# Antibody Fv design against a Paenibacillus HIRAN domain-containing protein

The target is a HIRAN domain-containing protein from an unclassified Paenibacillus, possibly a single domain of it.

Target sequence: MMFKWLFGKQKPNQDRLTMNDIDTDFRVVGVSFDNSNGMNRQNLLKKCVPDQEVTLKRKPSKKYPEAIEVWTKFGQIGFIDSHDAVDLAEIIDNGTRLSVKIKKITGGNAEKPNFGCIISVQEK

Starting Fv, numbered sequentially along each chain: VH: EVQLVESGGGLVQPGGSLRLSCATSGYNFDDMAIHWVRQAPGKGLEWVASIFPASGTTNYNQRFKGRFTISLDKSKRTAYLQMNSLRAEDTAVYYCASEFMYVMPYWGQGTLVTVSS VL: DIQMTQSPSSLSASVGDRVTITCRASQSITEDGDNYLHWYQQKPGKAPKVLISYGSNLKSGVPSRFSGSGSGTDFTLTISSLQPEDFATYYCQHSGDLTDTFGQGTKVEIK

Predicted structure:
């Protein structure tokens, strides 16, 4: 066995997922629904701007073990889409600390009246 | 805009089979579970089955055990309900519906299945 | 597994009346403070539409005369002042982790 792999700075495998293994931009889904406190997510998105801070909160259930809520200072604006949530949930569950910001707010015009949201995720 | 369109309904004899289709558009197919819900003439809604496109996980109302199978084709953004050994009591309008976080906000207009000699 | 029983099966009321529909689950469907009970409206010849999610969350665009309340096993849909367009059948639905169950429905007829 090579000493290099046991004693060097080399990372011989990537057993744990990191943000380097996946795309860092995520679509927020469920953006047209109401929060349980009655606040409408579309109204919250009207207040949101690019570079604004976001908090990701794991909310696993038997039906949605990968669920990740997307929260702003105004309240929850949706969830990470289910396709991307599996890997991101693993990264969060491994204890990786993340810095998350709104990258883009879409829609809210005559042709696409509903707002959408893209977030950007980086490791701290 | 989210749309669900059912097809494949029609007249079939008892003991026969049909395959229903639910074509979806206007959202990322993996984002929502797909359900089949039926309604016999003049009766209430009855849940039949669900499938999660992301995982392929299926769930069934035990009432239909062994006779009905839900499946999907991701490339066509379509779910299917294979119905075998049909009986007169299976006569109903069959709806497909999309589910997001336990709630079904989007429904198709349904397809009629009539099981009669 | 969970049975949902609605009451009444049908009712007839005048415009302006307060209408109350109840839904009872065979066991508690409240988990971690969330009520896994939803209300749907179905008009003749149309697919159902969600009115209220999680017991009390009014869907955007649904008139404020609709409200939902309850927890555990007992849930209520209220229409505070019935309008002609509210002629429909109303269903409660339990959304389980594996399976879903609808109540048998309540038909609301306008006099």
């Amino acid at each position: 066995m090579m000493f290099k792999w046991l004693f060097g700075k080399q990372k011989p495998n990537q057993d744990r997922l990191t943000m380097n293994d996946i795309d860092t931009d995520f679509r927020v889904v469920g953006v047209s629904f109401d929060n349980s406190n009655g606040m409408n997510r579309q109204n919250l998105l009207k207040k949101c701007v690019p570079d604004q801070e976001v908090t990701l909160k794991r909310k696993p259930s038997k039906k949605y073990p990968e669920a990740i809520e997307v929260w702003t200072k105004f309240g929850q604006i949706g969830f990470i889409d289910s396709h991307d949530a599996v890997d991101l949930a693993e990264i969060i569950d491994n204890g990786t600390r993340l810095s998350v910001k709104i990258k883009k707010i879409t829609g809210g015009n005559a042709e696409k009246p509903n707002f959408g949201c893209i977030i950007s995720v980086q490791e701290k | 805009e989210v749309q669900l369109v059912e097809s494949g309904g029609g007249l079939v004899q008892p003991g026969g089979s049909l395959r229903l289709s639910c074509a979806t558009s206007g959202y990322n197919f993996d984002d929502m579970a797909i359900h089949w819900v039926r309604q016999a003439p003049g009766k209430g809604l009855e849940w039949v089955a669900s499938i999660f496109p992301a995982s392929g996980t299926t769930n069934y109302n035990q009432r239909f055990k062994g006779r009905f199978t839900i499946s999907l084709d991701k490339s066509k953004r379509t779910a299917y309900l294979q119905m075998n050994s049909l009986r007169a009591e299976d006569t109903a309008v069959y709806y497909c519906a999309s589910e997001f976080m336990y709630v079904m906000p989007y429904w198709g207009q349904g397809t009629l299945v009539t099981v009669s000699s | 597994d969970i049975q949902m029983t609605q009451s009444p099966s049908s009712l007839s009321a005048s415009v302006g009346d307060r209408v109350t529909i109840t839904c009872r689950a065979s066991q508690s469907i409240t988990e971690d403070g969330d009520n896994y009970l939803h209300w749907y409206q179905q008009k003749p010849g149309k697919a159902p539409k969600v009115l209220i999610s999680y017991g009390s969350n009014l869907k955007s665009g649904v008139p404020s005369r609709f409200s939902g309340s309850g927890s555990g096993t007992d849930f209520t849909l209220t229409i505070s002042s019935l309008q002609p367009e509210d002629f429909a059948t109303y269903y409660c639905q339990h959304s389980g982790d594996l399976t879903d169950t609808f109540g048998q429905g309540t038909k609301v007829e306008i006099k």

All structures and binding effects described here are computed predictions, and none has been measured.

## 1. VH Phe100→Thr, VL Leu58→Phe and VL Asp100→Ile

Together, VH Phe100→Thr, VL Leu58→Phe and VL Asp100→Ile are predicted to impair binding severely. In the starting design, VH Phe100 in CDR-H3 rests against a nonpolar patch formed by target Val29, Gly30, Phe33 and Phe79. VL Leu58 only grazes target Asp34, as VL Asp100 does target Lys63.

The mutant has no reliable pose. Threonine is probably too small and polar to cover the patch, but the three effects cannot be separated. The starting design remains the template for further mutations.

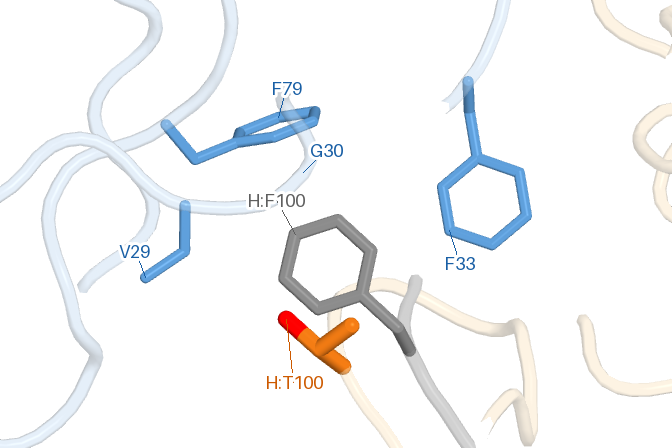
VH Phe100→Thr beside target Val29, Gly30, Phe33 and Phe79, with the old side chain in gray, the new one in orange and target residues in blue. Dashes in these pictures mark polar contacts in a single prediction; the discussion ignores those that don't recur across predictions.

## 2. VH Asp31→Arg

Predicted affinity falls with VH Asp31→Arg. This CDR-H1 aspartate forms a salt bridge with target Arg27, while also lying near the like charge of target Asp81. Arginine could suit Asp81, but would face another positive charge at Arg27. The new pose is uncertain, though the result suggests that pairing with Arg27 matters more. Aspartate stays.

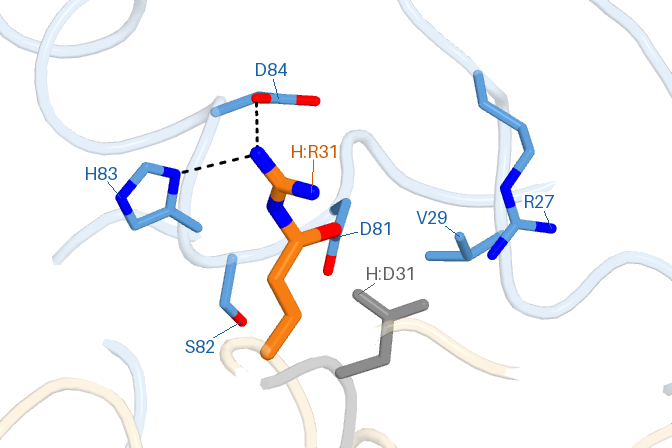
VH Asp31→Arg with target Arg27, Val29, Asp81 and His83.

## 3. VH Asn28→Tyr

VH Asn28→Tyr leaves predicted binding about the same. Either side chain at this CDR-H1 position only brushes target Arg27, so the ring apparently finds little to cover. Elsewhere, VH Asp31 gains a hydrogen bond to the backbone of target His83, and VH Val103 and VL Lys59 meet target Phe33, while VL Ser60 loses its backbone hydrogen bond to target Asp34. The template is unchanged.

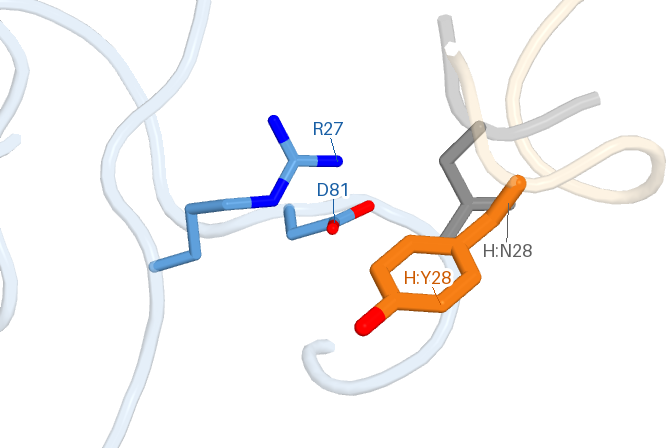
VH Asn28→Tyr near target Arg27 and Asp81.

## 4. VH Asp30→Glu, Phe52→Tyr and Phe100→Leu

The combination of VH Asp30→Glu, Phe52→Tyr and Phe100→Leu comes out behind in the prediction. In the template, VH Asp30 touches and hydrogen-bonds to target His83, VH Phe52 in CDR-H2 lies against target Lys63 and Tyr64, and VH Phe100 covers the nonpolar patch.

The mutations look conservative, yet they lengthen an acid, add a hydroxyl to a packing ring and remove another ring altogether. Any of these could disturb the fit, and the mutant cannot be placed well enough to tell which. None is kept.

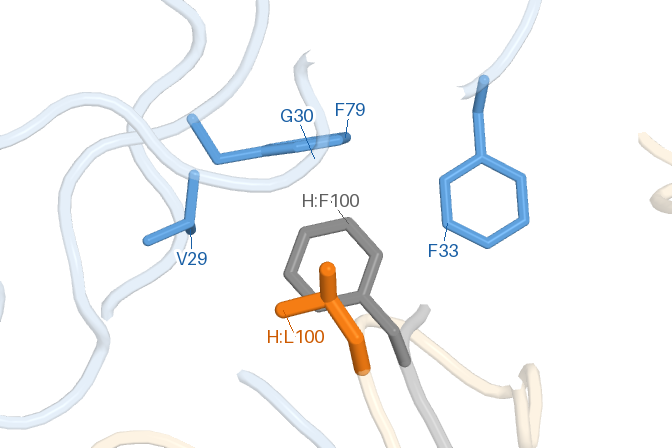
VH Phe100→Leu with target Val29, Gly30, Phe33 and Phe79.

## 5. VL Asn57→Lys

For VL Asn57→Lys in CDR-L2, the predicted effect is negative. Lysine sits against target Ser36 just as asparagine does, and VL Ser60 gains contact with target Asp34. These contacts do not explain the decline, although the added charge finds no salt bridge to offset any cost of shielding it from water. Asparagine is retained.

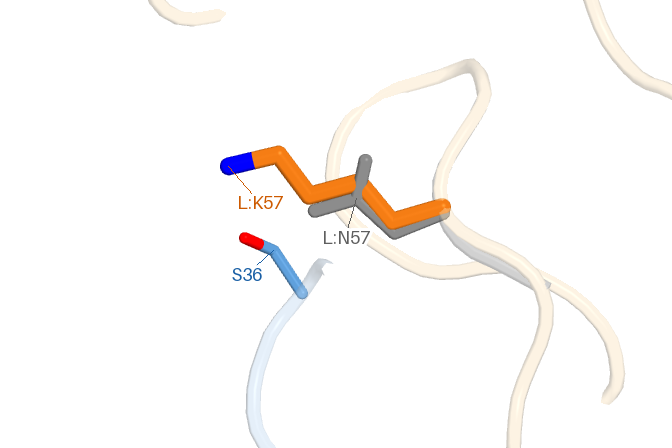
VL Asn57→Lys at target Ser36, with the old binder laid onto the new pose.

## 6. VH Glu99→Leu

VH Glu99→Leu is predicted to destabilize the complex greatly. In CDR-H3, the glutamate makes a salt bridge with target Lys63 and a hydrogen bond with target Tyr64, neighbors in one loop. A leucine side chain can do neither, and no dependable pose emerges. The carboxylate therefore appears to anchor this loop, and it stays in the template.

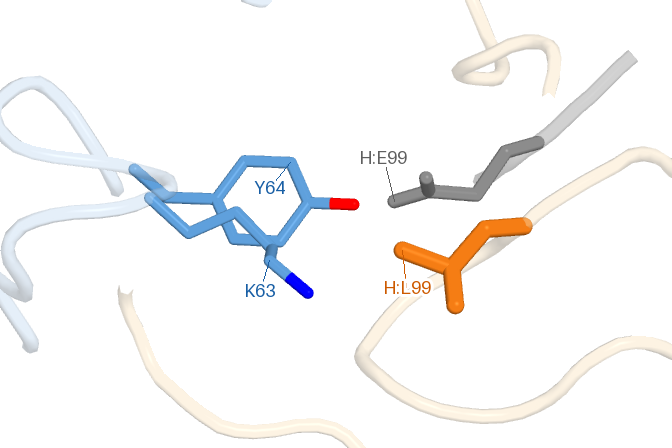
VH Glu99→Leu with target Lys63 and Tyr64.

## 7. VH Tyr102→Leu

With VH Tyr102→Leu, predicted affinity falls sharply. This CDR-H3 tyrosine addresses the same target loop, hydrogen-bonding to Ser61 while its ring lies against Lys63 and Tyr64. Leucine offers neither a flat face nor a polar group, and losing one or both probably accounts for the result, although the mutant's placement is unresolved. The mutation is dropped.

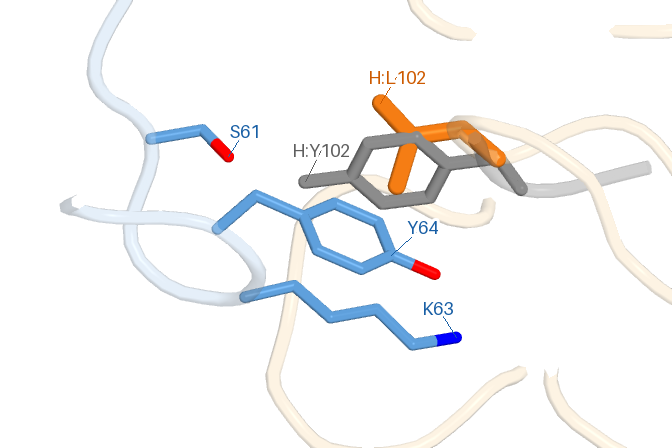
VH Tyr102→Leu with target Ser61, Lys63 and Tyr64.

## 8. VH Met101→Leu

VH Met101→Leu is predicted to impair binding. Both residues pack against target Tyr64 and Phe79 from CDR-H3, so the contacts alone give no reason. Methionine's flexible, unbranched chain and polarizable sulfur may fit these aromatic rings better than branched leucine does. The template keeps methionine.

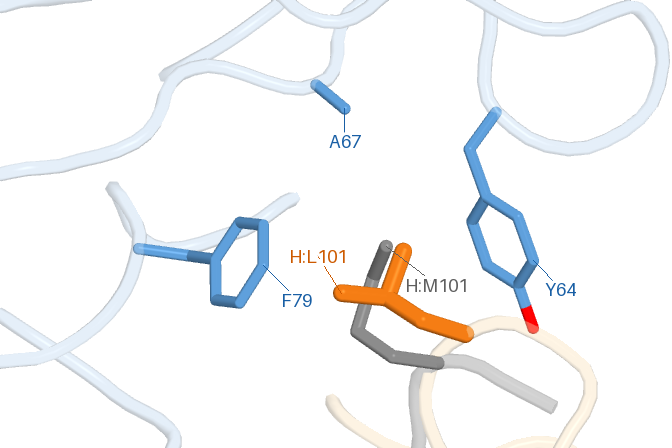
VH Met101→Leu with target Tyr64, Ala67 and Phe79.

## 9. VH Met101→Pro, VH Pro105→Tyr and VL Gly96→Leu

VH Met101→Pro, VH Pro105→Tyr and VL Gly96→Leu together come out far ahead in the prediction. VH Pro101 still meets target Tyr64 and Phe79. VH Tyr105 takes over proline's contact with target Phe33, plausibly offering it a broader, aromatic surface. In CDR-L3, VL Gly96 only skims target Lys63, and its leucine replacement has no consistent target contact.

VL also resettles around target Ser36. VL Asp34 hydrogen-bonds to it, VL Tyr54 packs against it, and VL Asn57 trades packing for a hydrogen bond to its backbone. Meanwhile, VL Ser60 loses its backbone hydrogen bond to target Asp34, and VL Asp97 leaves target Lys62. This step cannot assign credit to any one mutation, and all three enter the template.

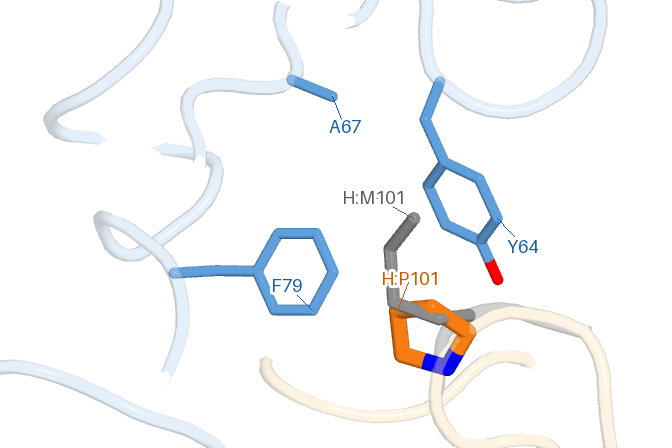
VH Met101→Pro with target Tyr64, Ala67 and Phe79.

## 10. VH Tyr106→Phe

The predicted effect of VH Tyr106→Phe is neutral. Either CDR-H3 ring lies against target Phe33, which suggests that the hydroxyl contributes little. The template retains tyrosine.

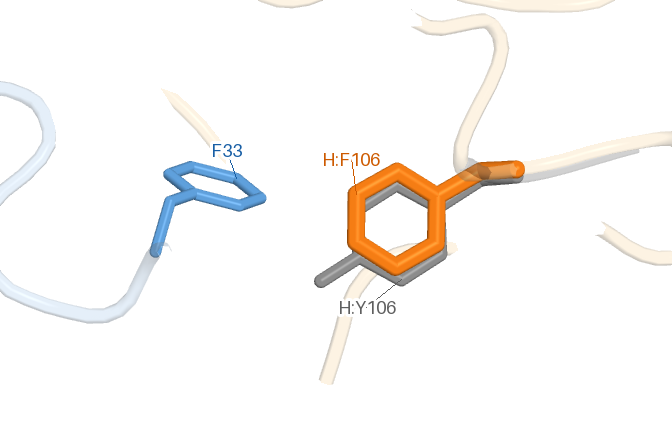
VH Tyr106→Phe beside target Phe33.

## 11. VH Pro101→Met

Restoring the original residue through VH Pro101→Met is predicted to improve binding. Target Tyr64 and Phe79 remain its partners, while VH Met32 loses contact with target Phe33 and VL Ser95 loses a backbone hydrogen bond to target Lys63.

The contacts do not account for the gain, but methionine has now outperformed both leucine and proline, consistent with a flexible chain fitting the rings best. The advance in step 9 thus probably comes from VH Tyr105, VL Leu96 or both. This variant becomes the template.

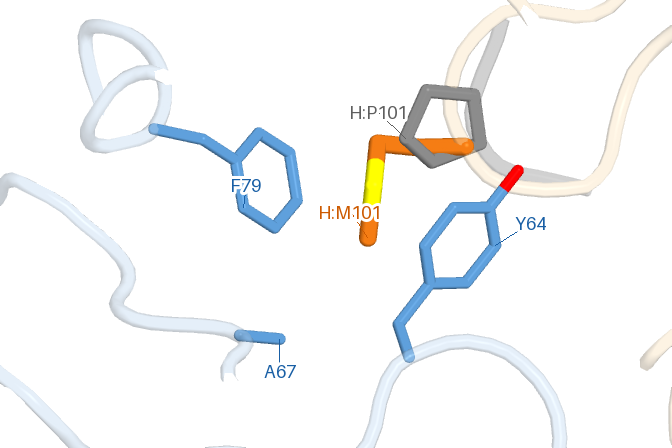
VH Pro101→Met with target Tyr64, Ala67 and Phe79.

## 12. VH Phe52→Leu, Glu99→Leu and Tyr105→Ile

Combined, VH Phe52→Leu, Glu99→Leu and Tyr105→Ile are predicted to destabilize the complex severely. They remove the VH Phe52 ring from target Tyr64, the VH Tyr105 ring from target Phe33, and the carboxylate that holds target Lys63 and Tyr64. The resulting pose is unreliable. Since VH Glu99→Leu alone is very damaging in step 6, it could explain this result, which says little about the two rings. The template stands.

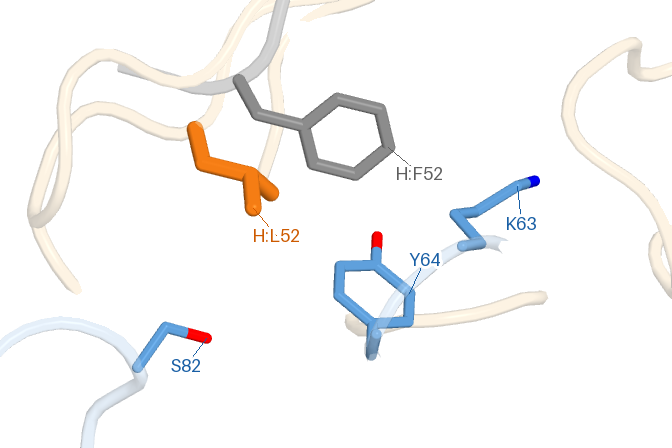
VH Phe52→Leu with target Lys63, Tyr64 and Ser82.

## 13. VL Asp32→Thr

VL Asp32→Thr makes essentially no difference to predicted affinity. Both residues, in CDR-L1, have only marginal contact with target Lys59, so the acid seems too loosely engaged for its charge to matter. The mutation is not carried forward.

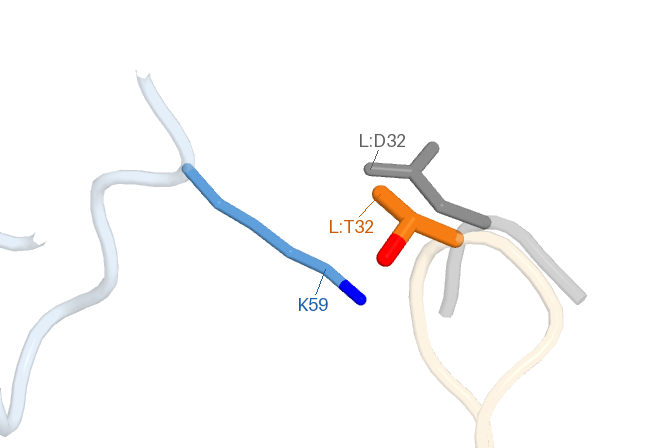
VL Asp32→Thr near target Lys59.

## 14. VH Tyr102→His

Predicted affinity rises with VH Tyr102→His. Histidine preserves the hydrogen bond to target Ser61 and the packing against target Lys63 and Tyr64. Unlike leucine, it is still a flat ring with polar atoms.

Its smaller size may let the target loop settle closer to VL Glu31, which now touches target Ser61 and hydrogen-bonds to the backbone of target Lys62. VH Met32 also regains target Phe33. In exchange, VH Asp30 loses its contacts with target His83, and VL Asp34 its hydrogen bond to target Ser36. Histidine joins the template.

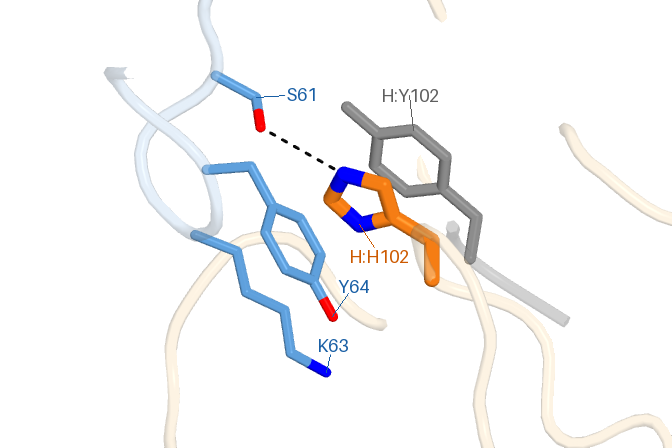
VH Tyr102→His with target Ser61, Lys63 and Tyr64.

## Final design

The best design carries VH Tyr102→His, VH Pro105→Tyr and VL Gly96→Leu, and comes out far ahead of the start in the prediction. In its confidently modelled interface, VL Leu96 reaches target Lys62, and VL Asp100 forms a salt bridge with target Lys63.

Final sequence: VH: EVQLVESGGGLVQPGGSLRLSCATSGYNFDDMAIHWVRQAPGKGLEWVASIFPASGTTNYNQRFKGRFTISLDKSKRTAYLQMNSLRAEDTAVYYCASEFMHVMYYWGQGTLVTVSS VL: DIQMTQSPSSLSASVGDRVTITCRASQSITEDGDNYLHWYQQKPGKAPKVLISYGSNLKSGVPSRFSGSGSGTDFTLTISSLQPEDFATYYCQHSLDLTDTFGQGTKVEIK

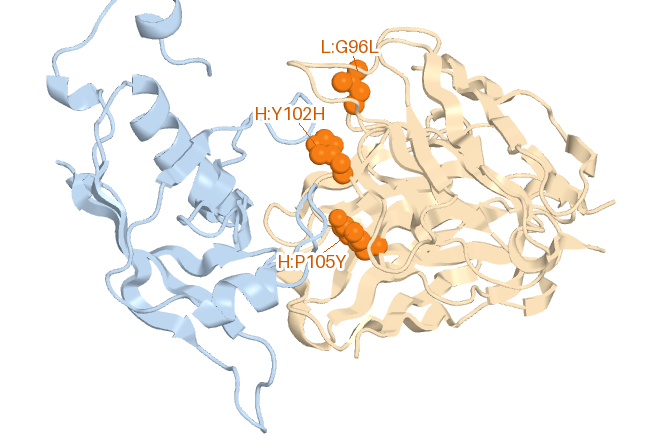
The whole final complex, with the target in pale blue, the binder in pale orange and side chains that differ from the start as orange spheres.

## What the target wants from a binder

The predictions favor a CDR-H3 that grips the target's Ser61–Tyr64 loop with an acid at VH 99 and a hydrogen-bonding ring at VH 102, preferably histidine. They also favor flexible methionine at VH 101, against target Tyr64 and Phe79.

Aromatic residues at VH 100, 105 and 106 cover the nonpolar surface around target Phe33, although the need for Phe100 and the benefit of Tyr105 and VL Leu96 rest only on combined mutations. Around this core, VH Asp31 pairs with target Arg27 and VL Asp34 with target Lys59, while the peripheral VH 28 and VL 32 tolerate the substitutions tried.

The predictions argue against leucine at VH 99, 101 or 102, proline at VH 101, and a positive charge at VH 31 or VL 57.